# Mutating a nanobody against a Hint domain-containing protein

The target is a Hedgehog/Intein (Hint) domain-containing protein from Sulfitobacter sp. JL08.

Target sequence: MDAGTRIEIAKGWRSAGQLCAGDLVHTLDGGLVPVLTARSRQMPRYACDLWFIPQGALNNCDAVRITSAQSLLISHSMCYALFGTPDVLVQARAMAGFRGITSGAGLAATHLVELAFEQEEVIFAQSGTLLHCPAASGKSDGFFRTLSYGEARALLTLMSGNHYAPDLAA

Starting nanobody, numbered sequentially along the chain: QVQLQESGGGLVEAGGSLRLSCLGSGLTSDLIAMGWFRQAPGKEREFVASIWLLDGYTNYADSVKGRFTISRDNAKNTVYLQMSSLKPEDTAVYYCAGRVVYRGRVWGQGTQVTVSS

All structures and outcomes described here are computed estimates, not measurements.

## Step 1: I32T/D55K

I32T/D55K comes out behind the starting design in the prediction. In CDR1, Thr32 keeps isoleucine's contact with target Pro86. In CDR2, Lys55 gives up aspartate's salt bridge to target Arg145 and instead hydrogen-bonds to the backbone of target Ala81. The charge reversal is a plausible cost, though it is not tested alone. The start remains the current lead.

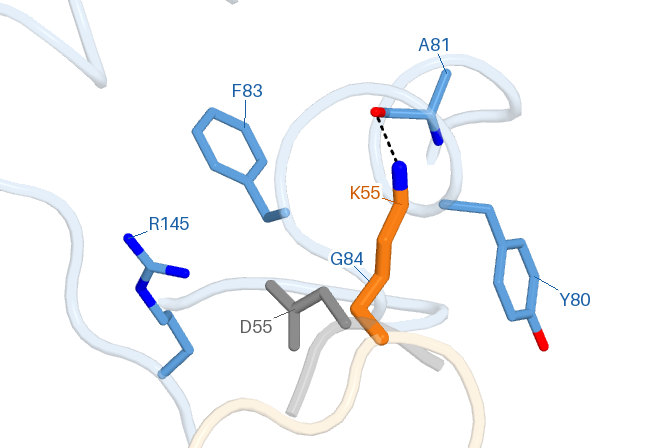
D55K near target Ala81, Phe83 and Arg145, with the old side chain gray, the new one orange and target residues blue. Each close-up shows one of several predicted models, with close polar atoms joined by dashes; the text goes by what most predictions agree on, which may be fewer bonds.

## Step 2: A33E/W52H

A33E/W52H is far inferior by the score. Binder Ala33 and Trp52 both touch target Phe143, and the tryptophan also reaches target Thr85, Phe144 and Arg145. The variant cannot be placed reliably, but a carboxylate beside a phenyl ring and a smaller aromatic side chain could both spoil this packing.

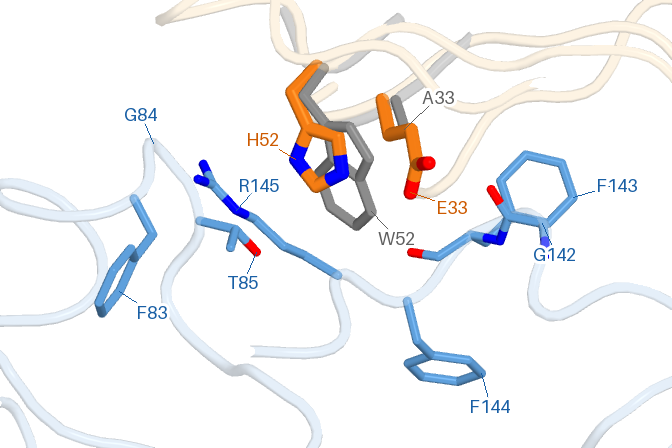
A33E/W52H near target Thr85, Phe143, Phe144 and Arg145.

## Step 3: V101L

V101L is computed to be about neutral and is not kept. Valine and leucine at this CDR3 position both rest against target Pro86, so the extra carbon seems to add little.

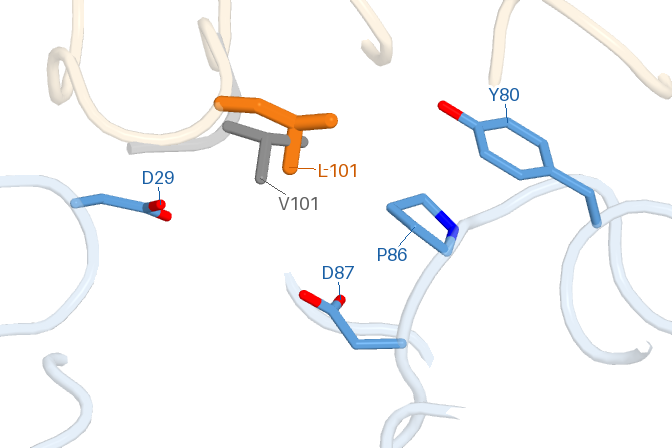
V101L beside target Pro86 and Asp87.

## Step 4: L54S

L54S comes out roughly level with the current lead in the prediction. Binder Leu54 lies against target Tyr80 and Gly84. Serine loses the tyrosine contact but hydrogen-bonds to the glycine's backbone, apparently an even trade. Leucine stays.

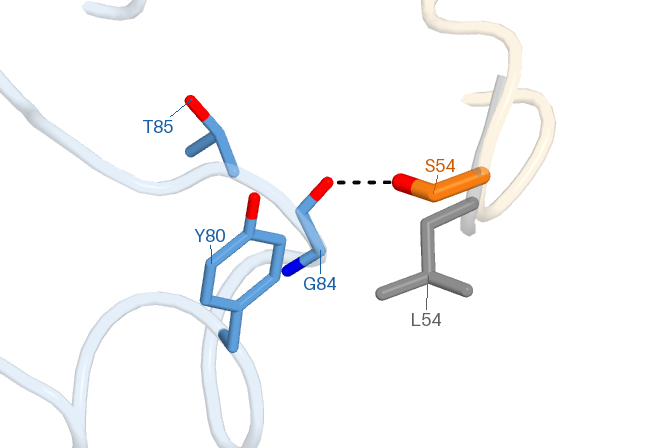
L54S beside target Tyr80 and Gly84.

## Step 5: R99S/Y102T

R99S/Y102T is computed to be strongly unfavorable. In CDR3, Arg99 forms salt bridges with target Asp29 and Asp87 and lies against target Phe143 and Phe144, while binder Tyr102 covers target Leu28. No dependable model of the variant complex emerges, presumably because short, uncharged side chains cannot replace these interactions.

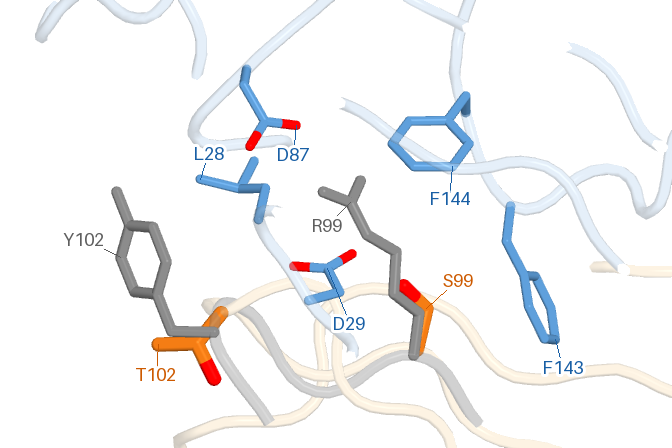
R99S/Y102T laid onto the earlier design's pose, near target Leu28, Asp29 and Asp87.

## Step 6: Y57K/R105L

Y57K/R105L is about equal by the score and is not adopted. Binder Lys57 replaces tyrosine's packing against target Arg145 with a nearby like charge. Binder Leu105 loses arginine's salt bridge to target Asp141 but still touches target Phe143, which binder Phe47 now reaches too. The contacts do not clearly explain why the losses cost so little.

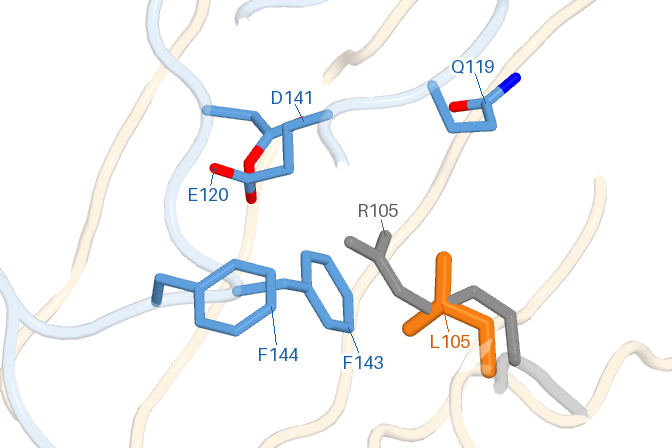
R105L near target Asp141 and Phe143.

## Step 7: R99T/G104R

R99T/G104R is predicted to bind much more weakly, and its placement is uncertain. Threonine cannot supply the salt bridges of binder Arg99. The new arginine replaces a glycine whose backbone hydrogen-bonds to that of target Asp29, and it may crowd this close approach. Relocating the positive charge within CDR3 does not appear to compensate.

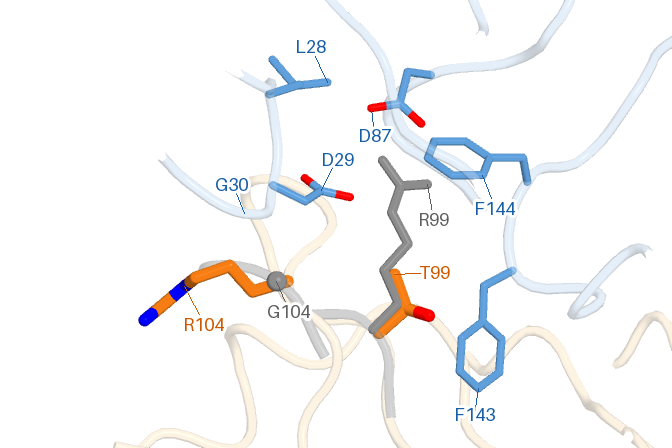
R99T/G104R laid onto the earlier design's pose, near target Asp29, Gly30 and Asp87.

## Step 8: V101L/G104P

V101L/G104P is superior by the score and becomes the current lead. Binder Leu101 keeps the contact with target Pro86. Binder Pro104 loses glycine's backbone hydrogen bond and only grazes target Asp29 and Gly30. Since V101L alone is neutral in step 3, proline probably supplies the gain. Contacts do not account for it, but the ring may hold CDR3 in a suitable shape.

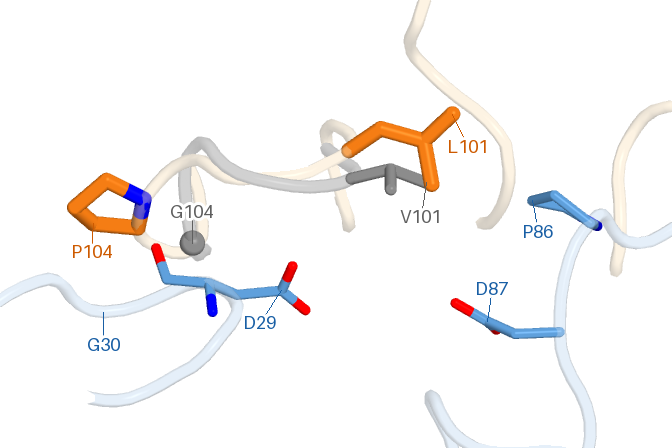
V101L/G104P near target Asp29, Gly30 and Pro86.

## Step 9: G35D/A97L

G35D/A97L falls far behind in the prediction. Binder Gly35 and Ala97 border target Phe143, the glycine only lightly. The variant gives no trustworthy complex, so the reason is conjecture: aspartate may bury a charge, and leucine may fill space that the ring needs.

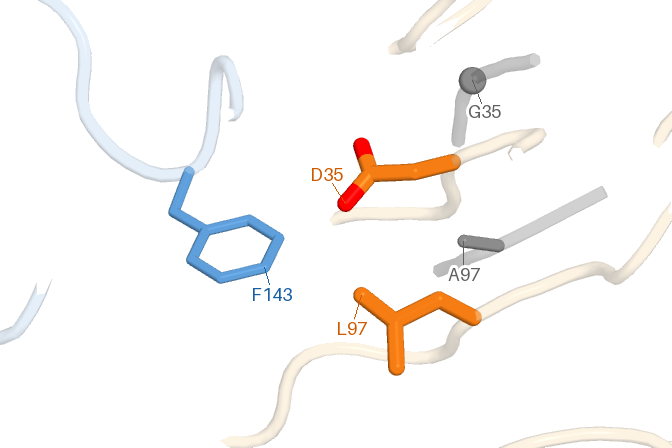
G35D/A97L around target Phe143.

## Step 10: L54N/R103I

L54N/R103I is predicted to bind more tightly, and both mutations enter the current lead. Binder Asn54 exchanges packing against target Tyr80 for a hydrogen bond to the backbone of target Gly84. Binder Ile103 preserves arginine's backbone bond with target Asp29, which binder Arg105 now touches as well. Serine bonds to that same glycine without benefit in step 4, so the bond alone may not explain the gain, and neither mutation can be credited separately.

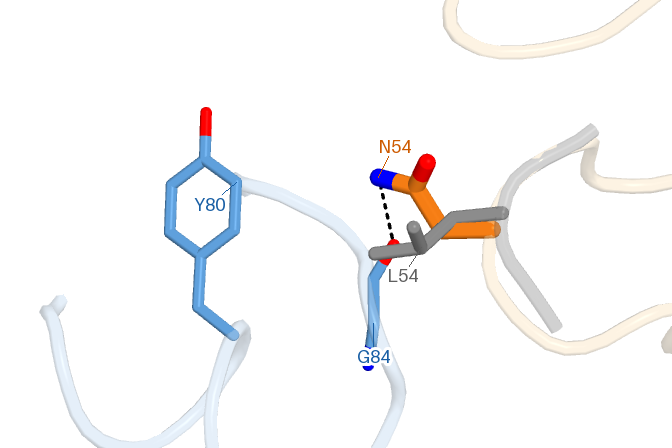
L54N beside target Tyr80 and Gly84.

## Step 11: I32P/P104G

I32P/P104G is markedly inferior by the score. Binder Pro32 still meets target Pro86, and binder Gly104 recovers its backbone bond to target Asp29, although binder Arg105 loses contact with that aspartate. Proline may distort CDR1, glycine may loosen CDR3, or both.

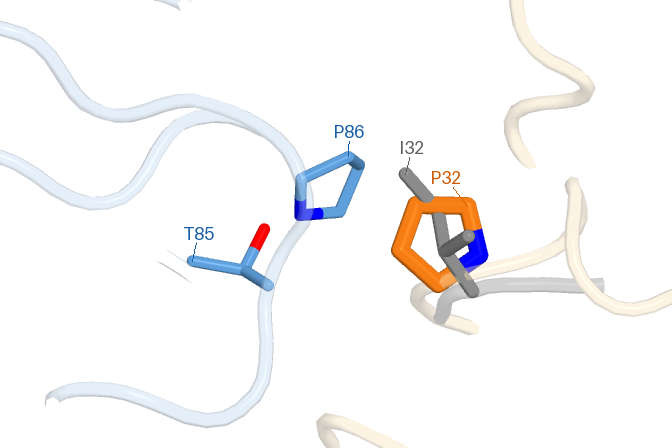
I32P beside target Thr85 and Pro86.

## Step 12: S50V/P104G

S50V/P104G is computed to be highly unfavorable. Binder Val50 touches target Gly142 and Phe143 but lacks the hydroxyl that bonds serine to the target backbone. In CDR3, Tyr102 and Ile103 lose their backbone bonds to target Asp29, and the tyrosine leaves target Leu28. This fits a looser loop without proline, though either mutation could contribute.

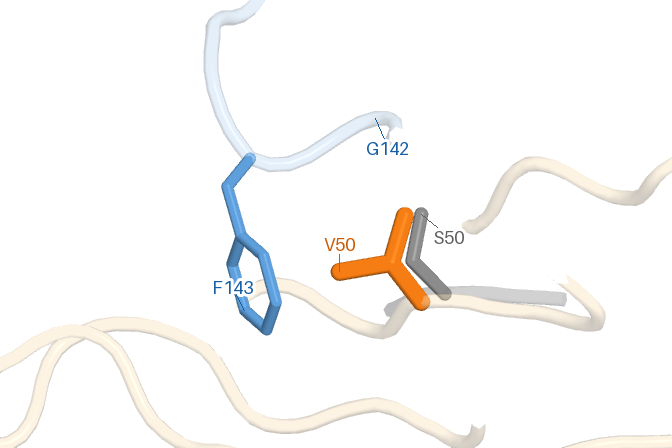
S50V beside target Gly142 and Phe143.

## Step 13: G35N

G35N comes out ahead in the prediction and joins the current lead. Where glycine scarcely reaches target Phe143, binder Asn35 packs against it and hydrogen-bonds to the backbone of target Asp141 and Gly142. Binder Ala33 and Ser50 lose their contacts with this loop, so the neutral amide seems to more than replace them.

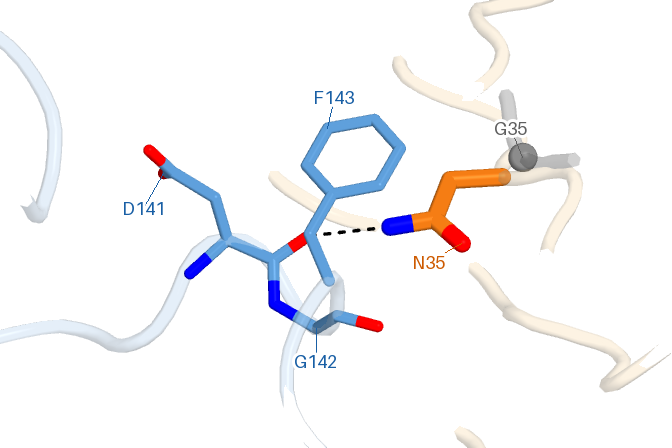
G35N beside target Asp141, Gly142 and Phe143.

## Step 14: N54S/D55E

N54S/D55E is predicted to bind far more weakly. In the current lead, binder Asn54 bonds to target Gly84 and binder Asp55 pairs with target Arg145, but the variant has no reliable placement. Glutamate keeps the charge, so side-chain length may matter at either position, although the cause is unresolved.

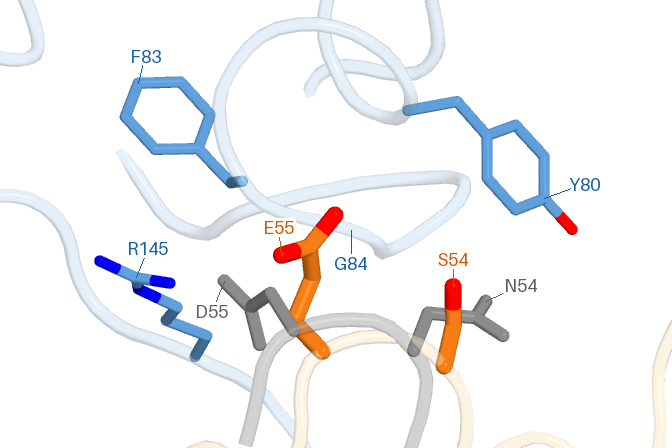
N54S/D55E near target Gly84 and Arg145.

## Step 15: G98I

G98I is far inferior by the score. Like glycine, binder Ile98 hardly contacts target Phe143, and new contacts appear elsewhere, including a salt bridge from binder Arg105 to target Glu121. These do not explain the loss. A branched side chain may strain the base of CDR3.

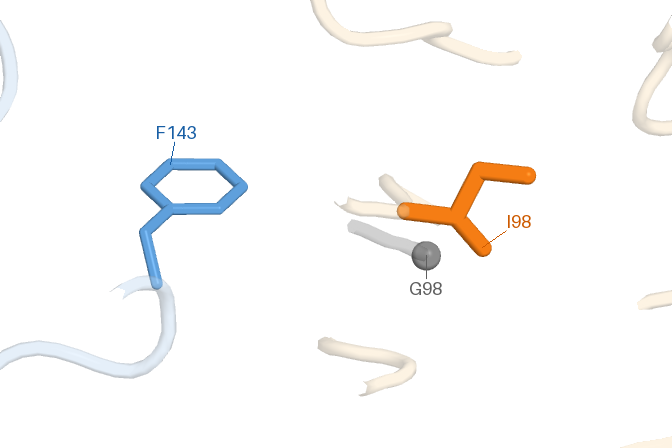
G98I near target Phe143.

## Step 16: N35G/P104G

N35G/P104G comes out far behind in the prediction. The bonds from binder Asn35 to target Asp141 and Gly142 disappear, while binder Ala33 and Ser50 regain contacts with that loop. Binder Tyr102 again loses target Leu28 and Asp29. The result is consistent with undoing the gains of steps 8 and 13.

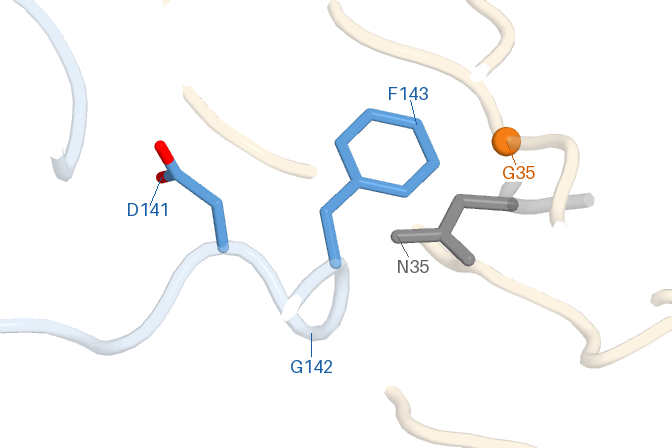
N35G beside target Asp141, Gly142 and Phe143.

## Step 17: R99M/P104K

R99M/P104K is computed to be very unfavorable, and the complex cannot be modelled with confidence. Methionine might imitate the packing of binder Arg99, but not its salt bridges to target Asp29 and Asp87. Lysine also removes the backbone restraint of binder Pro104, so the two effects cannot be separated.

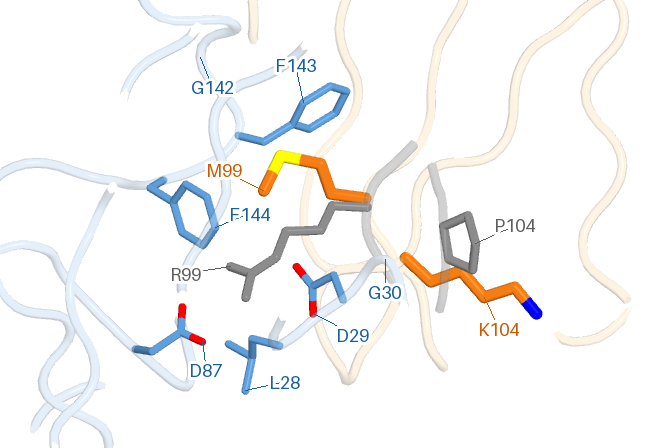
R99M/P104K laid onto the earlier design's pose, near target Asp29, Asp87 and Phe143.

## The final design and what the target favors

The best design is the lead from step 13, carrying G35N/L54N/V101L/R103I/G104P. It is far superior to the start by the score, and its interface is predicted with confidence.

Final sequence: QVQLQESGGGLVEAGGSLRLSCLGSGLTSDLIAMNWFRQAPGKEREFVASIWLNDGYTNYADSVKGRFTISRDNAKNTVYLQMSSLKPEDTAVYYCAGRVLYIPRVWGQGTQVTVSS

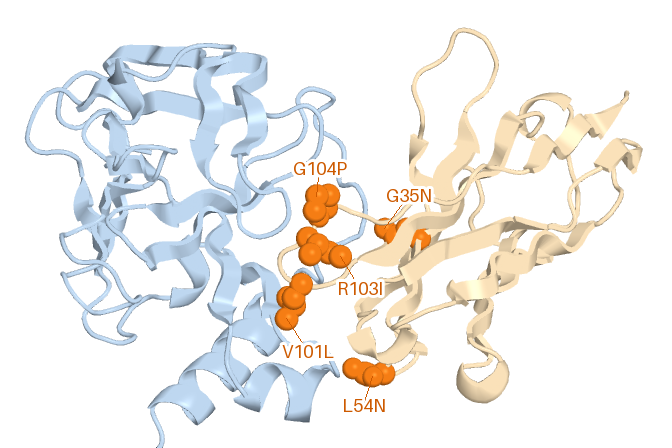
The final complex, with the target pale blue, the binder pale orange and side chains that differ from the start as orange spheres.

The predictions favor a binder that encloses target Phe143 and hydrogen-bonds to the neighboring backbone. On the binder, this means a neutral amide at Asn35, aromatic packing along that loop from Phe37, Phe47 and Trp52, and small residues at Ala97 and Gly98.

They also favor matched charges, with binder Arg99 between target Asp29 and Asp87 and binder Asp55 against target Arg145. Binder Ile32 and Leu101 offer aliphatic surface to target Pro86, and binder Asn54 bonds to target Gly84. In CDR3, Tyr102 and Ile103 make backbone bonds to target Asp29, probably steadied by binder Pro104.

The predictions disfavor variants that replace binder Arg99 or Asp55, restore glycine at 104, or put acidic or bulky groups at the binder's small positions around target Phe143. Apart from G98I, these warnings rest on paired mutations, so each position's share is uncertain.